# Side-chain choices in a minibinder against UPF0235 protein CHN51_01795

Target, UPF0235 protein CHN51_01795 from Sphingomonadales (possibly one domain of it): MARKTSFPPRSEMLSFIESGELTVKVTPNASDNSISLPGENGPAGILQIRVTATPENGKANAAVLKLLSKALGLPRTSLEIVRGGNARTKVISVPD

Starting design, an 81-residue minibinder: SKAQNAEYAAAAKKNLEYLKKKAKKQGNKSYEKNYAYIMKLIDKDLKKAAKMAKKMMKIDPKNADALIAVLDDIEFVLENQ

Computed backbone of the complex, before any changes:
């Protein structure tokens, strides 16, 4: 059995994309950089993202997009926050 | 992979093209020339492309976020050559 990265399987993360958009809930100032599926009591259809970056000056936003680029295998320049830039829940445009 | 590297390089160039066009619209010929130069360097010298992208973040700080994204894609290609 091959061990994977700390991200959820790529296919599961892709299933959260609706009409070229991905909704995430971000925890900044976290102890790690990670992506997880929503738990049993978590919001359906929303990926959970933890970043060590602070929320100031767009640092958390940049860290979120960099982490998603790595996790999804997509160019960083192809990802853009289209809603919720100053909120914990963010919507990201993702190329199909 | 070679295909993935080509995809990331192309995406970085597309973002730089946007920045170049933005600089042209604003009448900033110096920025326009610098962005065009970085686009050429992506095909010829990735290390220098990354160095110039970092330099442009200081010169054109209004576009630092876009340049960080460009730099991330360039560095991906560098790491996977």
């Amino acid at each position: 059995m091959a061990r994977k990265t700390s991200f959820p399987p790529r296919s599961e993360m892709l299933s959260f994309i609706e009409s070229g958009e991905l909704t995430v809930k971000v925890t900044p100032n976290a102890s790690d950089n990670s992506i997880s599926l929503p738990g049993e009591n978590g919001p359906a259809g929303i990926l959970q993202i933890r970043v060590t970056a602070t929320p100031e000056n767009g640092k958390a936003n940049a860290a979120v997009l960099k982490l998603l680029s790595k996790a999804l295998g997509l160019p960083r320049t192809s990802l853009e926050i289209v809603r919720g830039g100053n909120a914990r829940t963010k919507v990201i445009s993702v190329p199909d | 992979s070679k295909a993935q590297n080509a995809e990331y390089a192309a995406a970085a160039k597309k973002n730089l093209e946007y920045l170049k066009k933005k600089a042209k619209k604003q009448g900033n010929k110096s920025y326009e020339k610098n962005y065009a130069y970085i686009m050429k360097l992506i095909d010829k010298d990735l290390k220098k492309a990354a160095k110039m992208a970092k330099k442009m973040m200081k010169i054109d700080p209004k576009n630092a976020d876009a340049l960080i994204a460009v730099l991330d894609d360039i560095e991906f290609v560098l790491e996977n050559q």

The site centred on the target loop G73–L74–P75 and the helical residues R76 and T77, beside a helical stretch carrying N61, A62, L65 and K66. The binder faced it with E7, Y8, A11 and N15 from helix 1, and A69, D72 and D73 from helix 4.

Every structure and binding outcome here was computed, and none was measured. Each candidate made one substitution in the best design so far, called the reference, and was compared with it.

## 1. N15T

In binder helix 1, N15 rested against target T77. Threonine there was predicted to bind better, and the candidate became the reference. T15 touched the same residue, so its branched side chain and methyl group may simply have fitted more snugly.

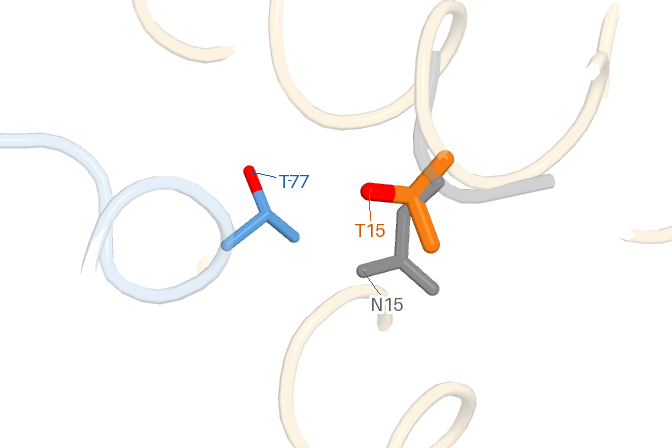
N15T beside target T77, with the old side chain gray, the new one orange and the target blue. In every panel, a dashed line is a polar contact in that particular model; some don't hold up in repeat predictions, and the text doesn't count them.

## 2. A12S

Serine replaced A12, a helix 1 residue that only grazed target T77. The candidate scored below the reference and was dropped. S12 still grazed T77, but binder A11 lost its backbone hydrogen bond to that residue and binder D73 lost its packing there. These losses probably outweighed a new hydrogen bond from binder Q4 to the target G73 backbone.

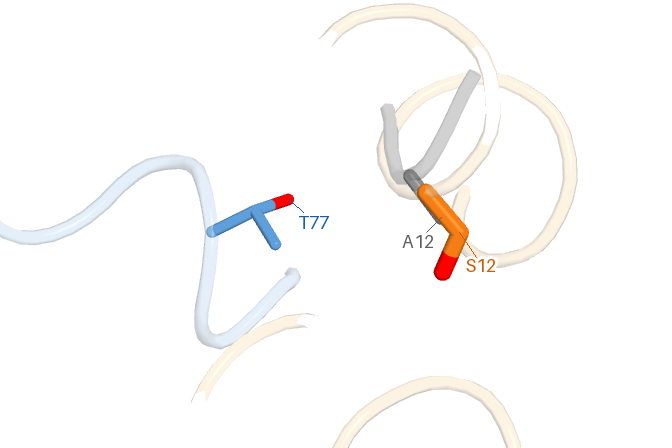
A12S beside target T77.

## 3. A69L

A69, in binder helix 4, lay against target R76 and T77. With leucine, predicted binding was far worse, and no reliable complex emerged. The space that held alanine's methyl group may have been too small for more.

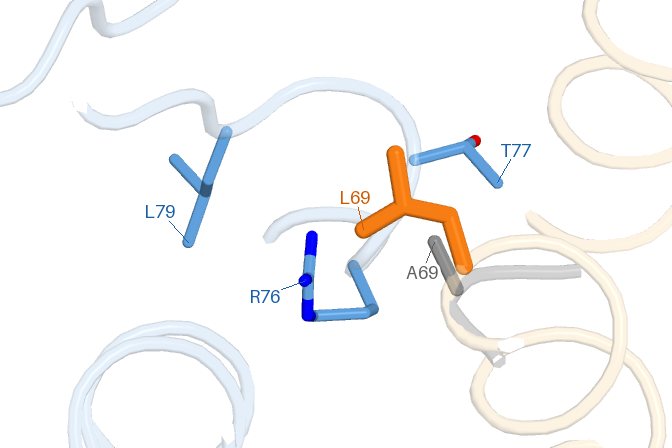
A69L laid onto the earlier pose, with target R76, T77 and L79.

## 4. D73G

Binder D73 contacted target P75, R76 and T77, hydrogen-bonding to the backbone of the latter two and to the T77 side chain. The glycine candidate scored far below the reference. Its placement was uncertain, probably because the carboxylate anchor was gone; glycine also tends to destabilize helices.

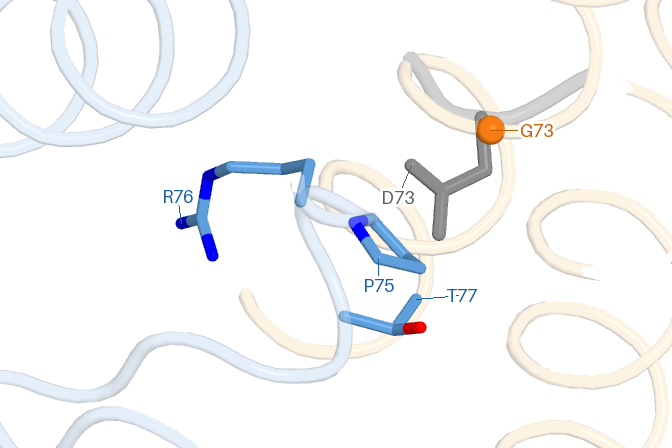
D73G laid onto the earlier pose, with target P75, R76 and T77.

## 5. A69K

Lysine took the place of binder A69, next to target R76 and T77. It was predicted to bind far worse, with no dependable pose. Crowding was a likely cause, perhaps compounded by a positive charge near R76.

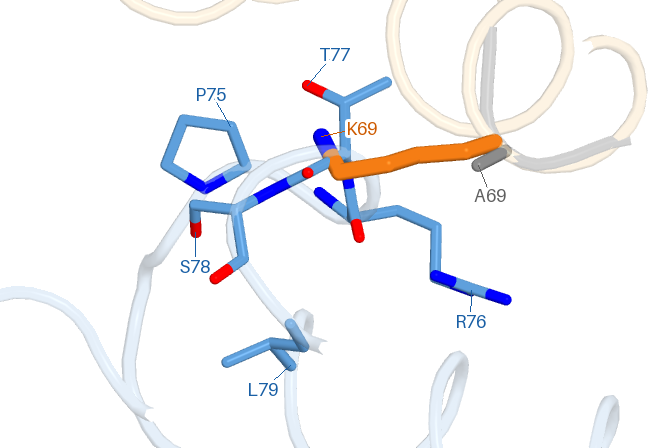
A69K laid onto the earlier pose, with target P75 through L79.

## 6. I68E

I68, in binder helix 4, had no steady contact with the target. Glutamate scored far above the reference and was carried forward. E68 had no steady partner either, so contacts did not explain the gain. A negative charge may have suited a site bearing target K66 and R76, or tolerated solvent better than isoleucine.

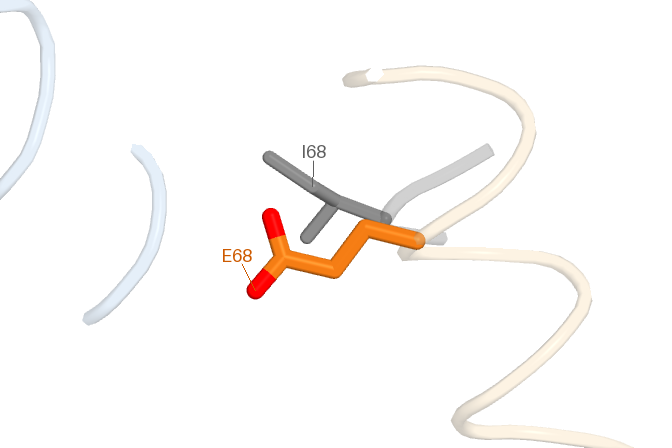
I68E, with no target residue close enough to draw.

## 7. Y18R

Arginine replaced Y18, a helix 1 residue without a regular target partner. Predicted binding improved, making this the new reference. R18 formed no lasting contact to account for that, although arginine's greater preference for helices might have helped.

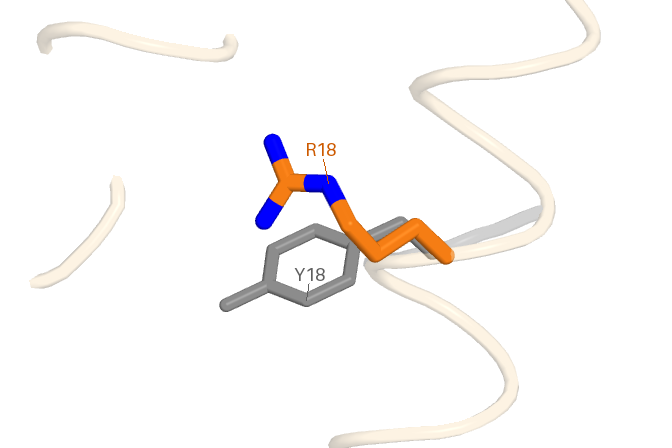
Y18R, with no target residue within drawing range.

## 8. D72W

In the reference, binder D72 touched target K66 and R76 and formed a salt bridge with K66. Tryptophan scored about level and was not kept. W72 lay against both residues, while binder E68 picked up a salt bridge to K66, possibly compensating for the one removed.

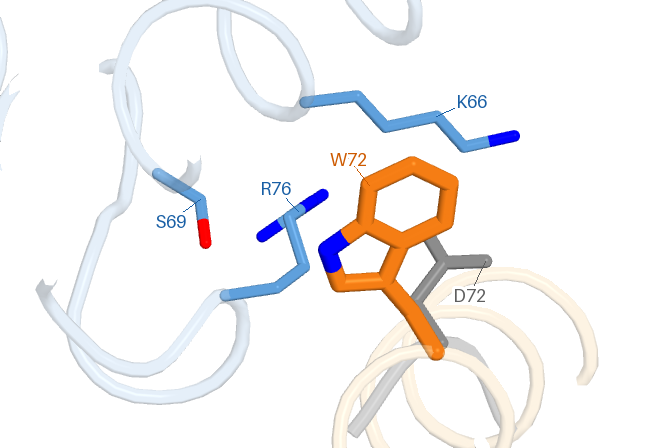
D72W with target K66, S69 and R76.

## 9. A69W

Binder A69, in contact with target R76 and T77, became tryptophan. This candidate fell far below the reference and could not be placed with confidence. Presumably the large indole ring kept the two surfaces apart.

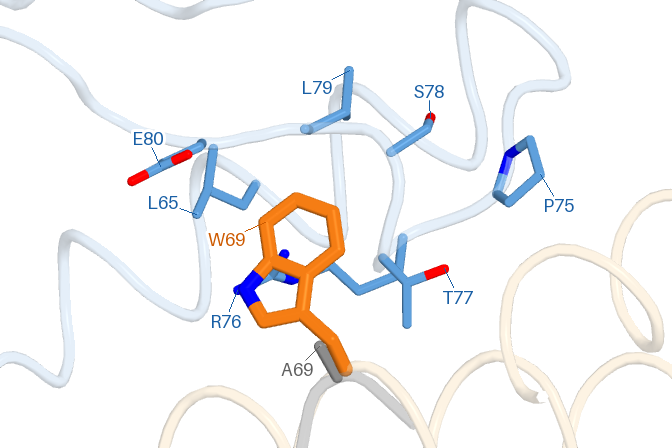
A69W laid onto the earlier pose, with target L65 and P75 through E80.

## 10. A12Q

Glutamine was substituted for binder A12, which brushed target T77. Predicted binding was far worse. Q12 remained at the edge of T77, but binder A11 lost its backbone hydrogen bond to it, as with serine. Larger, more polar side chains here may have disturbed the seating of helix 1.

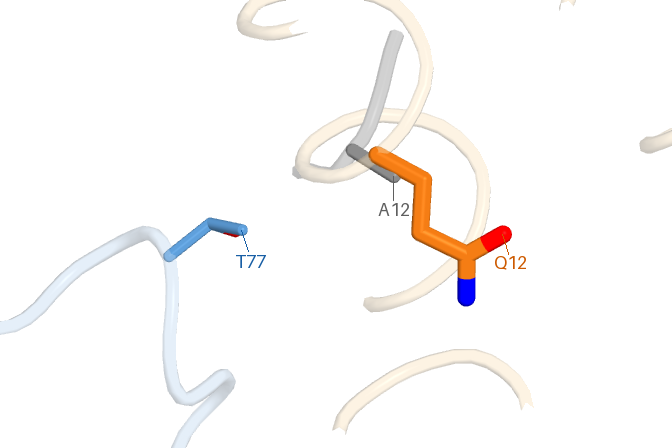
A12Q beside target T77.

## 11. A69D

Aspartate replaced binder A69 against target R76 and T77. The candidate scored far below the reference and had no convincing pose. An acid near arginine can form a salt bridge, but there was probably too little room to position or hydrate it.

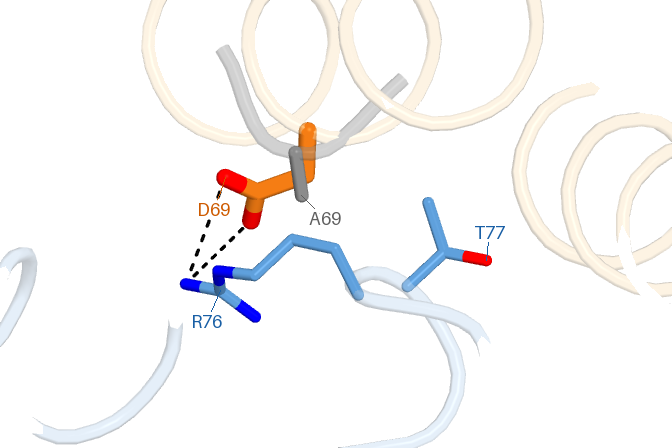
A69D with target R76 and T77.

## 12. A69H

Histidine was tried where binder A69 met target R76 and T77. It was predicted to bind far worse, and the arrangement of the complex became uncertain. The rigid ring likely exceeded the available space.

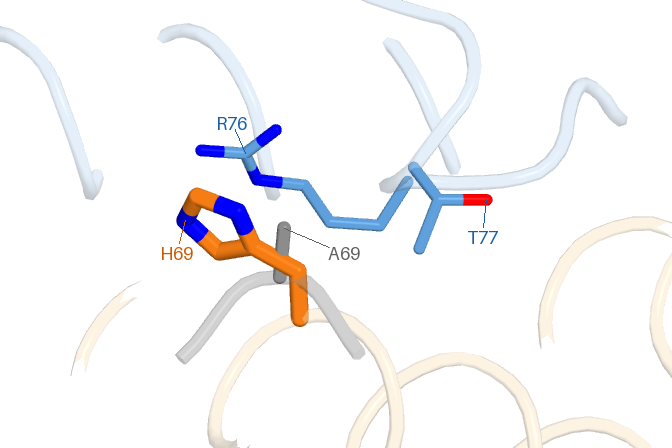
A69H with target R76 and T77.

## 13. D73E

Binder D73, which touched target P75 and hydrogen-bonded to R76 and T77, became glutamate. The result lay far below the reference, without a trustworthy pose. Glutamate kept the charge but added a methylene group, suggesting that the hydrogen bonds needed a carboxylate at precisely aspartate's reach.

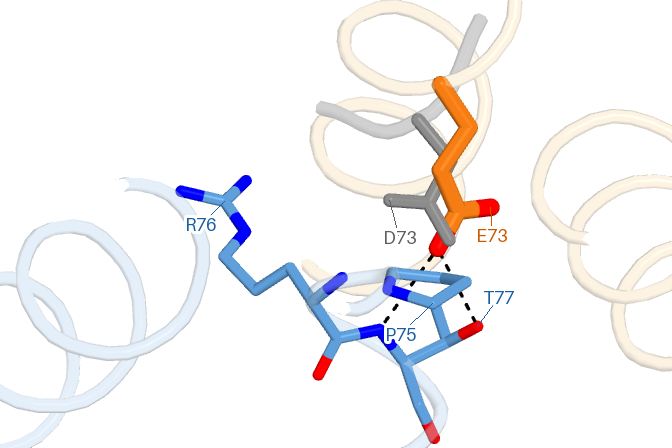
D73E with target P75, R76 and T77.

## 14. A69Q

This substitution put glutamine in place of binder A69, adjoining target R76 and T77. Predicted binding was far worse. Q69 still contacted both residues, so lost contacts did not explain the drop; a strained fit for the longer side chain might have.

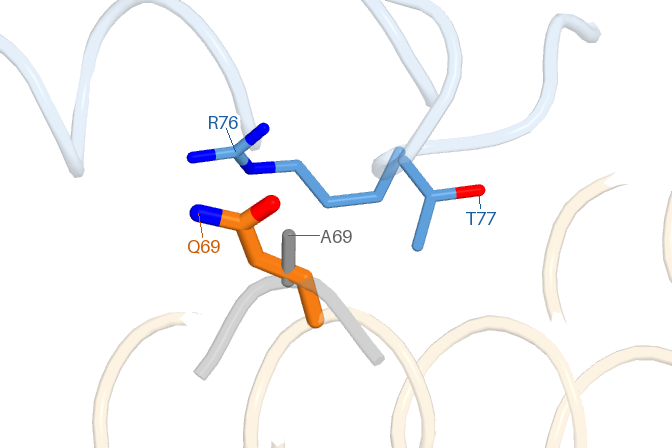
A69Q with target R76 and T77.

## 15. V70I

V70, in binder helix 4, made only glancing contact with target T77. Isoleucine scored about the same, so valine stayed. I70 was equally peripheral, and its extra carbon apparently neither filled a gap nor caused a clash.

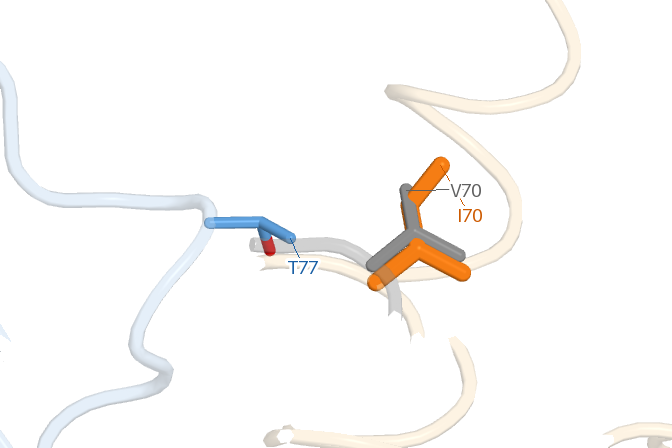
V70I beside target T77.

## 16. A69K

Lysine again replaced binder A69 beside target R76 and T77, now in a reference carrying E68 and R18. It scored far below that reference, with no reliable placement. The intervening substitutions seemingly had not relieved the crowding.

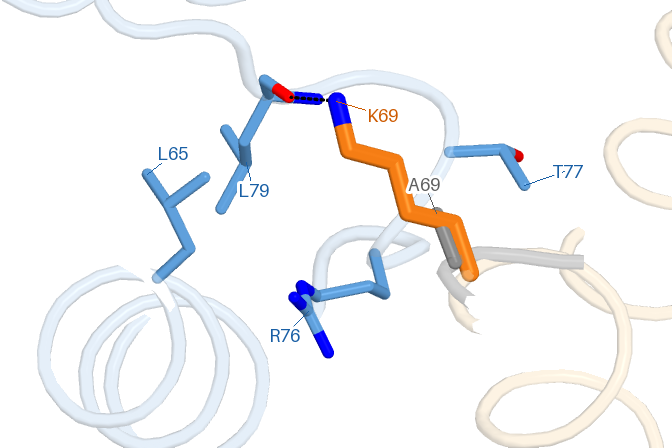
A69K with target L65, R76, T77 and L79.

## 17. E7V

E7, in binder helix 1, leaned on target P75. Valine left predicted binding essentially unchanged and was not adopted. V7 also reached P75, suggesting that this contact relied on side-chain carbons more than on charge.

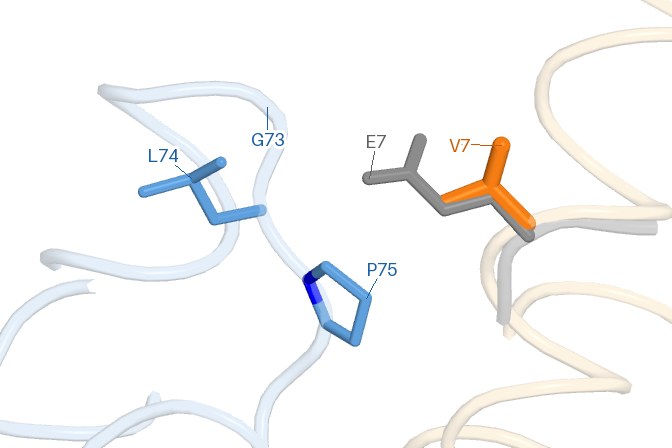
E7V with target G73, L74 and P75.

## 18. D65F

Phenylalanine replaced binder D65, a helix 4 residue with no persistent target contact. The candidate was predicted to bind better and became the reference. Binder F65 settled against target N61, A62 and L65. Its ring probably helped by covering nonpolar surface that a short, charged aspartate could not use.

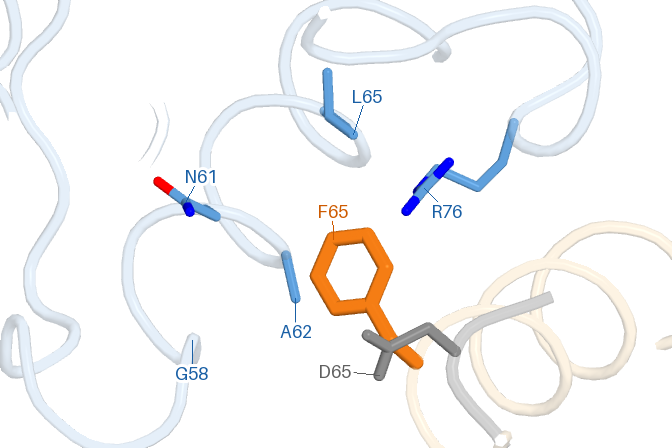
D65F with target G58, N61, A62, L65 and R76.

## 19. A69D

With F65 in place, aspartate was retried at binder A69, against target R76 and T77. The candidate scored far below the reference and lacked a well-defined pose. The added packing one helical turn away apparently could not offset a poor fit here.

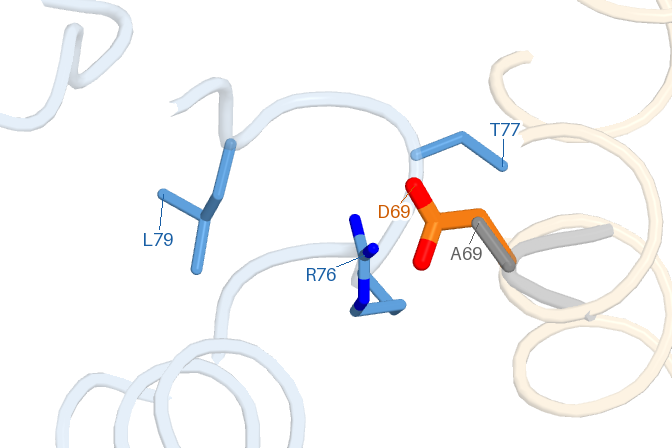
A69D laid onto the earlier pose, with target R76, T77 and L79.

## The best design

The best design carried N15T, Y18R, D65F and I68E. It was predicted to bind far better than the start, with a confidently modelled interface.

Its sequence: SKAQNAEYAAAAKKTLERLKKKAKKQGNKSYEKNYAYIMKLIDKDLKKAAKMAKKMMKIDPKNAFALEAVLDDIEFVLENQ

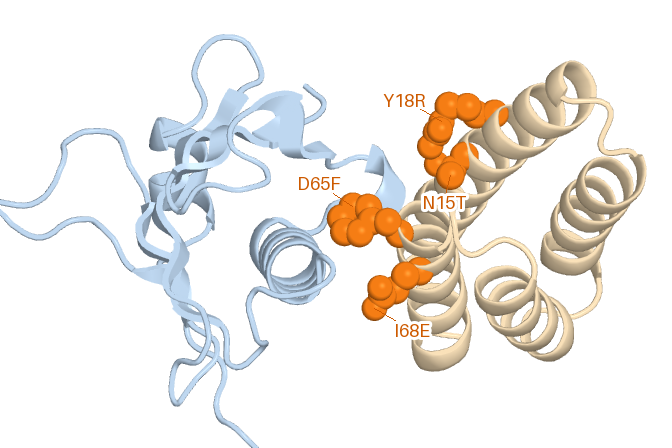
The whole final complex, with the target pale blue, the binder pale orange and side chains that differ from the start as orange spheres.

## What this target wants from a binder

The predictions favored a close fit around target P75, R76 and T77. Binder position 73 needed aspartate for its hydrogen bonds, and neither glycine nor glutamate could stand in. Position 69 needed alanine: every larger residue tried, whether nonpolar, polar or charged, scored far lower.

In helix 1, binder Y8 and A11 hydrogen-bonded to the target L74 backbone and to T77, respectively, though neither was varied. Threonine was favored over asparagine at 15, and alanine over serine or glutamine at 12.

Around that core, the predictions favored binder F65 against target N61, A62 and L65, plus binder E68 and R18, whose benefits contacts did not explain. Binder positions 7, 70 and 72 each tolerated the one alternative tried. The changes to avoid were added bulk at 69, larger polar residues at 12, and removing or lengthening the aspartate at 73.